A glutamate sits on a strand of the target, a response regulatory domain-containing protein, placing a negative charge beside a run of hydrophobic residues. That strand and the nearby helices and loops form the site for a nanobody (VHH). All structures here are computed rather than measured, so every effect on binding is a prediction.

Target sequence: MVSEQKRILAVDDNGAMLKVVRFTLERAGFHVTTARNGREAWDLLQREDFDLVLTDYQMPEMTGETLSRRMREVERLRDVPIIILSAKGLEINLDRLLAELKIHEIVLKPFSPSGLVATVEACLDKEARVV

Starting nanobody: QVQLQESGGGLVQAGDSLRLSCAASGRTSAIATMGWFRQAPGKEREFVAASSGGTYYADSVKGRFTISRNNAKNTVYLQMNSLKPEDTAVYYCVASYQYLYDGVGYSILYRYWGQGTQVTVSS

Numbering is sequential along each chain, with no antibody scheme. The glutamate is target E105, which forms a salt bridge with binder R111. Most starting contacts come from the nanobody's CDR3 loop. Each variant mutates the best binder so far, called the reference, and is compared with it.

Is binding to the target preserved in the G103M+Y106R+I108A variant?

Prediction: Preserved and improved. In CDR3, G103 only grazes target L108, whereas methionine lies against target I92, L94 and L108. Binder position 106 shifts from target L90 to L94, and binder A108 gives up target L98 but keeps the backbone hydrogen bond to target R129. Covering a hydrophobic patch with methionine plausibly helps, though no mutation is tested alone. This variant becomes the reference.

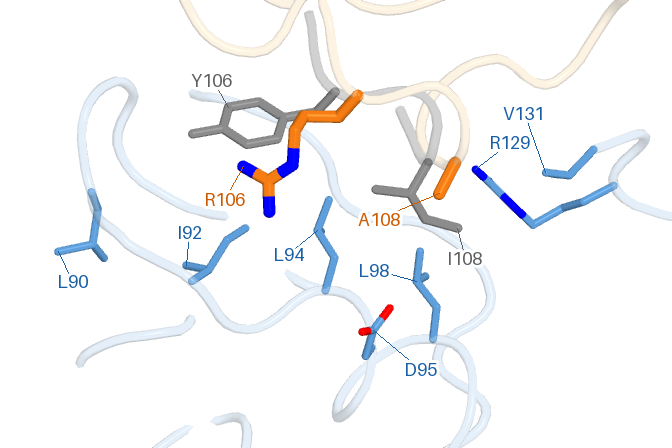
I108A and Y106R near target L90, L94, L98 and R129, with old side chains gray, new ones orange and target residues blue. Throughout, dashed lines are the polar contacts of just the one model drawn; the text follows the consensus of the predictions, so the two can differ.

Suppose someone swaps in Y97F+Y101Q. Is that an upgrade for binding?

Prediction: No, a large downgrade. Binder Y101 rests against target K88, L108 and P110 and hydrogen bonds to the P110 backbone, while glutamine merely brushes K88. Binder F97 keeps target A118 but loses G115, and binder Q98 loses its hydrogen bonds. Removing the ring at 101 looks costly, but either mutation could contribute.

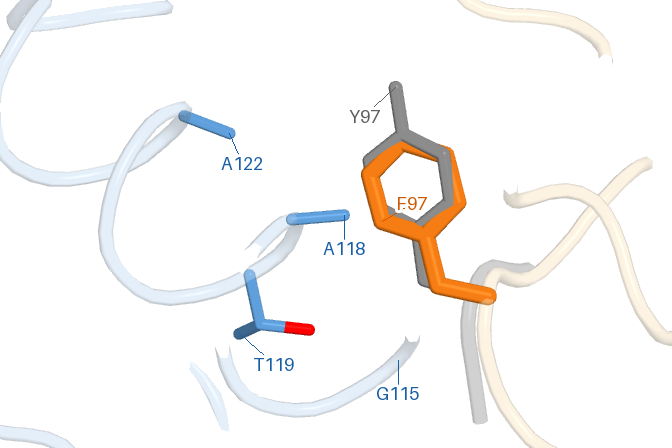
Y97F beside target G115, A118, T119 and A122.

Suppose G105Q is present. Does the nanobody become a poorer binder?

Prediction: No, about as good as before. Neither glycine nor glutamine makes a lasting target contact from this CDR3 position, which may explain the indifference. The reference keeps G105.

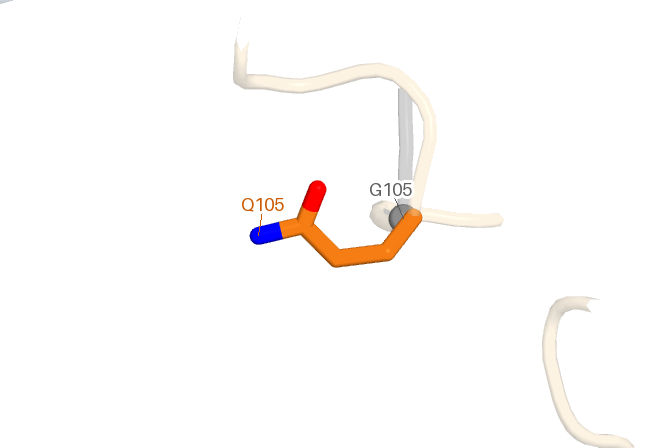
G105Q, with no target residue close enough to draw.

Does the G53L variant bind the target more tightly than the reference?

Prediction: Yes, it binds more tightly. This CDR2 position has no steady contact with the target before or after. Elsewhere, binder Y99 gains target F111, binder Y112 loses its hydrogen bond to target E127, and binder R111 nears the like charge of target K126. These shifts do not clearly explain the gain. G53L is carried forward.

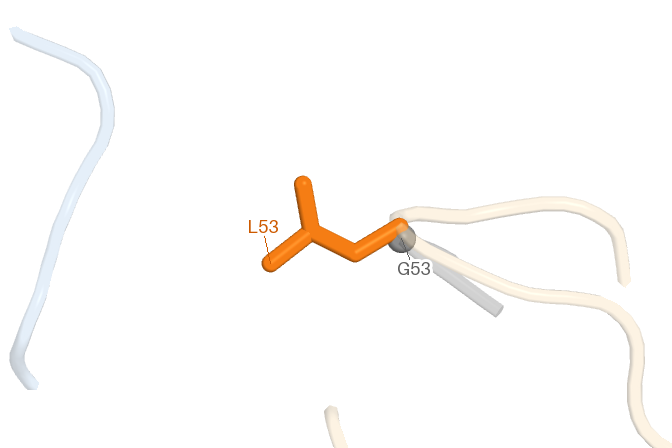
G53L, with no target residue near enough to show.

What does G54S+Q98N do to binding?

Prediction: It strengthens binding. In CDR3, Q98 touches target V107 and hydrogen bonds to target T119. Asparagine, one carbon shorter, keeps both and adds a hydrogen bond to target E105. Position 54 in CDR2 stays off the interface, so the better-placed amide is a plausible cause, although it is not isolated. Both mutations join the reference.

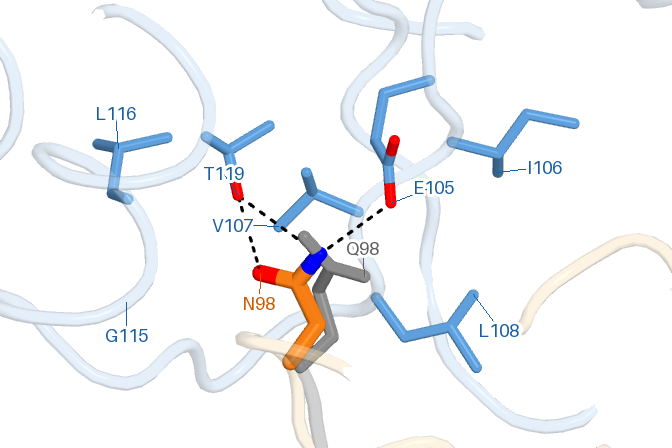
Q98N among target E105, V107 and T119.

Is binding preserved in the N98Q+R106Y+A108I variant?

Prediction: No, it's reduced. All three positions return to their starting residues. Binder Q98 loses the hydrogen bond to target E105, Y106 still touches target L94, and I108 regains target L98. Binder D102 also loses its bond to the target G89 backbone, and binder L109 parts from target I106. The restored packing apparently fails to offset these losses, and the reference stands.

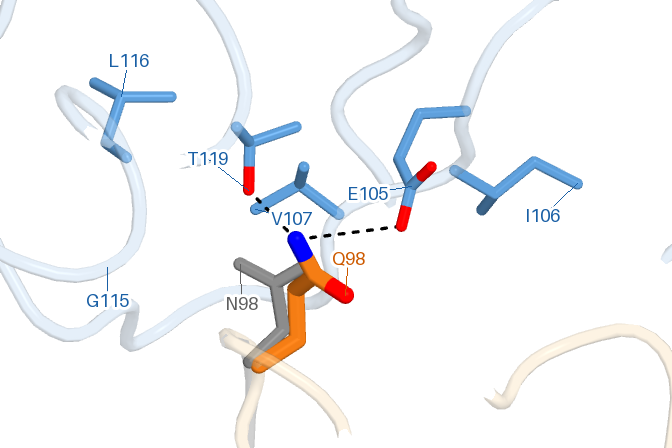
N98Q near target E105, V107 and T119.

Suppose someone introduces Y97D+A108F. Is that an upgrade?

Prediction: No, a steep downgrade. In the reference, binder Y97 covers target G115 and A118, and binder A108 holds target R129 through its backbone. The variant cannot be placed reliably, so its contacts are unknown. A charge against that nonpolar helix patch, or crowding by phenylalanine, could be responsible.

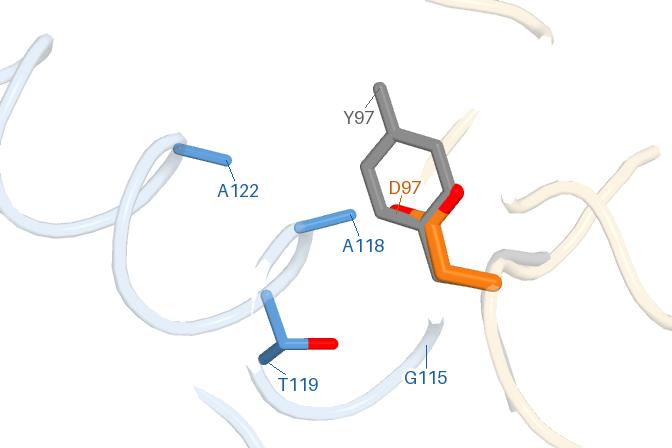
Y97D with target G115, A118, T119 and A122.

Suppose R111M is present. Does this make a poorer binder?

Prediction: No, it is about as good. In CDR3, methionine trades the salt bridge with target E105 for packing against it and still touches target A122. It also removes a positive charge near target R129, which may offset the loss of the bridge and of hydrogen bonds from binder N98 and A108. The reference keeps arginine.

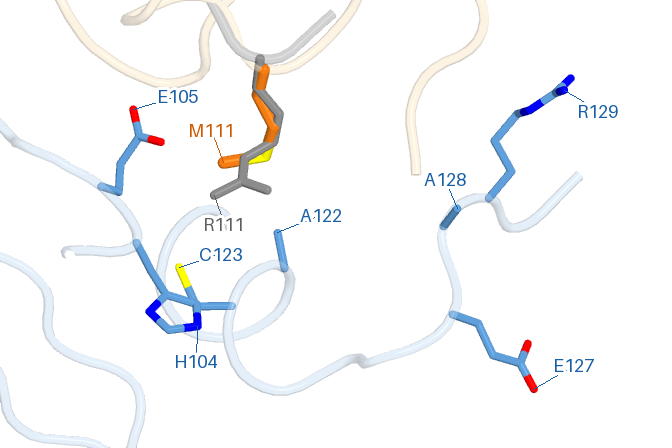
R111M near target E105, A122 and R129.

Does the Y99F+Y101E+R106D variant bind more tightly than the reference?

Prediction: No; binding is far weaker. In the reference, binder Y99 meets target F111 and S112, binder Y101 covers target K88, L108 and P110, and binder R106 touches target L94. No trustworthy arrangement emerges for the variant. Two new carboxylates would be costly to strip of water against largely hydrophobic partners, though the three mutations cannot be separated.

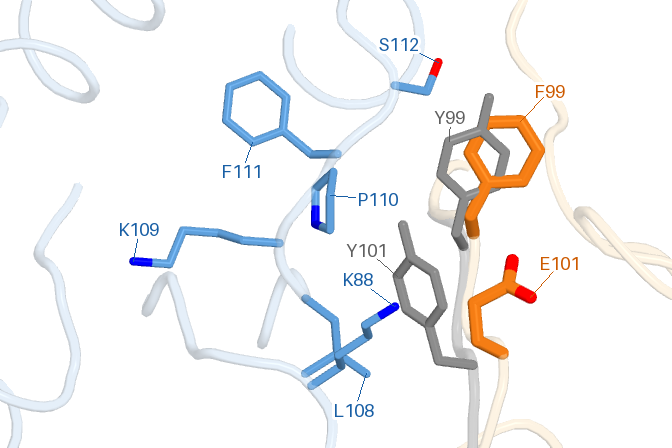
Y99F and Y101E, laid onto the reference pose, near target K88, L108, P110, F111 and S112.

What does N98F+D102N do to binding?

Prediction: It weakens binding greatly. Binder F98 touches target E105, V107, F111, G115, L116 and T119, but cannot make asparagine's hydrogen bonds. Binder Y97 loses target G115, and binder Y99 loses target F111 and S112. Since binder N102 keeps the bond to the target G89 backbone, the likelier problem is a bulky ring displacing its neighbors. A side chain can touch more of the target while the loop as a whole fits worse.

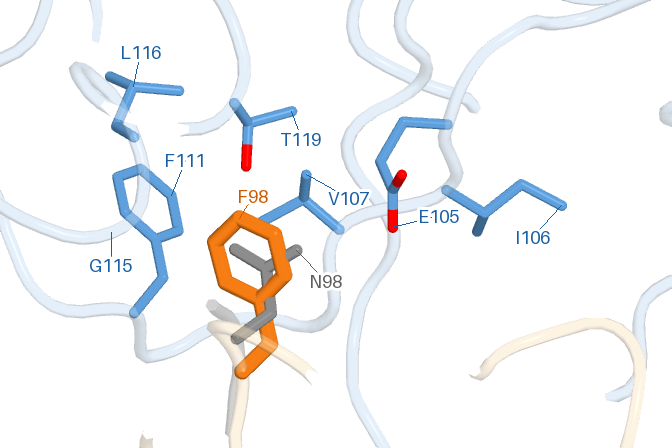
N98F among target E105, V107, F111, L116 and T119.

Is binding preserved in the Y97I+Y99Q+L100Q variant?

Prediction: No, it's sharply reduced. The mutations remove two CDR3 rings, one lying on target G115 and A118 and one on target F111 and S112, along with a leucine that only skims target L108. The modeled complex is too uncertain to show new contacts, but lost aromatic packing is a reasonable suspect.

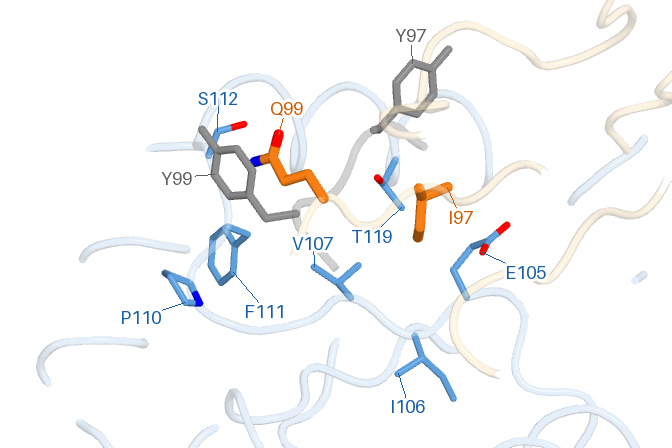
Y97I and Y99Q with target V107, F111, S112 and T119.

Suppose someone swaps in Y97T+L109Y. Is that an upgrade for binding?

Prediction: No, a major downgrade. Threonine may be too small to cover the target helix as binder Y97 does, and tyrosine may be too large where binder L109 nestles against target L94 and I106. Both ideas remain inferences, because the variant finds no dependable position on the target.

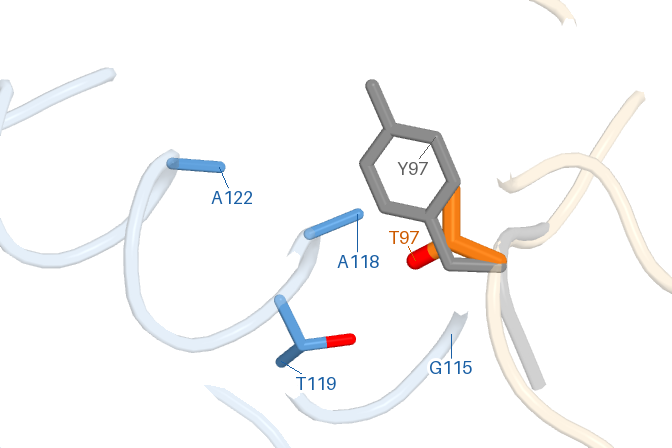
Y97T, laid onto the reference pose, beside target G115 and A118.

Suppose S54E+R111H is present. Does the nanobody become a poorer binder?

Prediction: No, about as good as before. Position 54 in CDR2 remains clear of the target. In CDR3, histidine replaces the salt bridge to target E105 with a hydrogen bond and packing. It no longer reaches target A122, and binder L109 loses target I106, but the like-charge approach to target R129 also disappears. Gains and losses may roughly cancel, and neither mutation is kept.

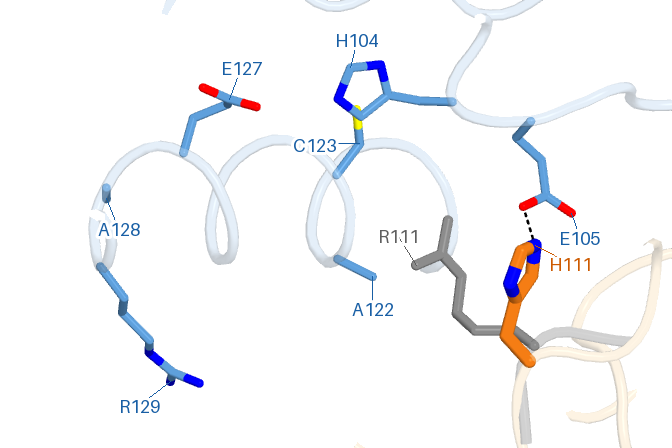
R111H near target E105, A122 and R129.

Does the variant with Y97F alone bind more tightly than the reference?

Prediction: No, binding is essentially unchanged. Phenylalanine covers target G115 and A118 as tyrosine does, so the hydroxyl seems dispensable. Glycine and alanine leave a shallow spot on a helix that probably suits a flat ring. This also points to Y101Q as the likelier liability in Y97F+Y101Q, although the reference has since changed. Binder Y97 stays.

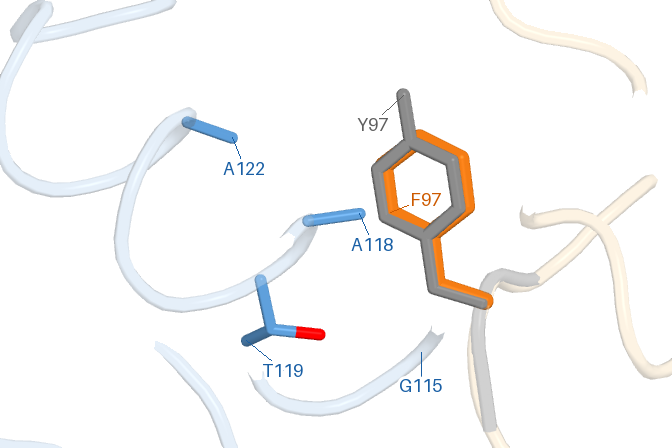
Y97F next to target G115, A118, T119 and A122.

What does Y112N do to binding?

Prediction: Nothing notable; binding holds steady. At the end of CDR3, Y112 hydrogen bonds to target E127 in the current reference, while the shorter asparagine makes no lasting contact. Binder R111 moves away from target A122 and R129 and bonds to the target H104 backbone, and binder A108 loses its bond to target R129. The link to E127 appears to matter little. The reference keeps tyrosine.

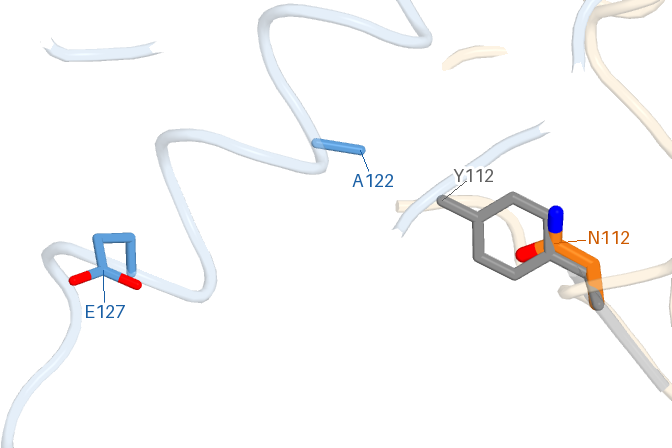
Y112N near target A122 and E127.

The best design overall is the reference established by G54S+Q98N, which differs from the start by G53L+G54S+Q98N+G103M+Y106R+I108A. It is predicted to bind far better than the starting nanobody, and its interface is modeled with confidence.

Final nanobody: QVQLQESGGGLVQAGDSLRLSCAASGRTSAIATMGWFRQAPGKEREFVAASSLSTYYADSVKGRFTISRNNAKNTVYLQMNSLKPEDTAVYYCVASYNYLYDMVGRSALYRYWGQGTQVTVSS

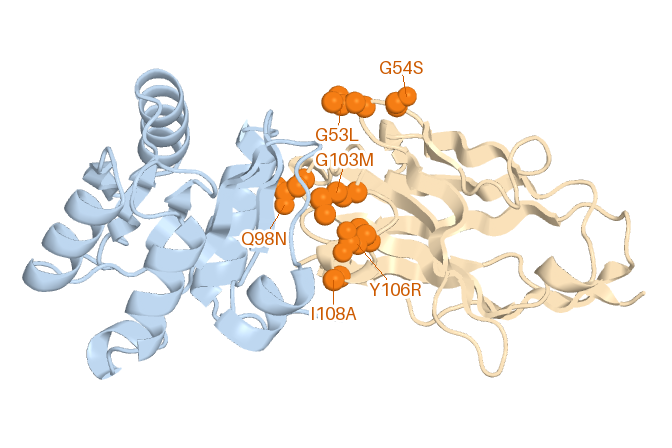
The whole final complex, with the target pale blue, the binder pale orange and the side chains that differ from the start as orange spheres.

Against this target, the predictions favor a CDR3 that lays aromatic rings across the site: tyrosine or phenylalanine at binder 97 over target G115 and A118, tyrosine at 99 beside target F111 and S112, and tyrosine at 101 on target L108 and P110. Between them, binder 98 seems best served by a short amide that reaches target E105 and T119. Methionine at binder 103 and leucine at 109 cover the hydrophobic patch around target I92, L94, I106 and L108. Binder R106 and A108 belong to the favored combination, though their separate effects are unknown, and leucine at binder 53 is favored for reasons the contacts leave unclear.

Binder positions 54, 105, 111 and 112 tolerate the substitutions tried. The changes to avoid, all inferred from variants with several mutations, are removing the rings at binder 97, 99 or 101, placing acidic side chains against the hydrophobic surfaces, and forcing bulky aromatics into binder 98, 108 or 109.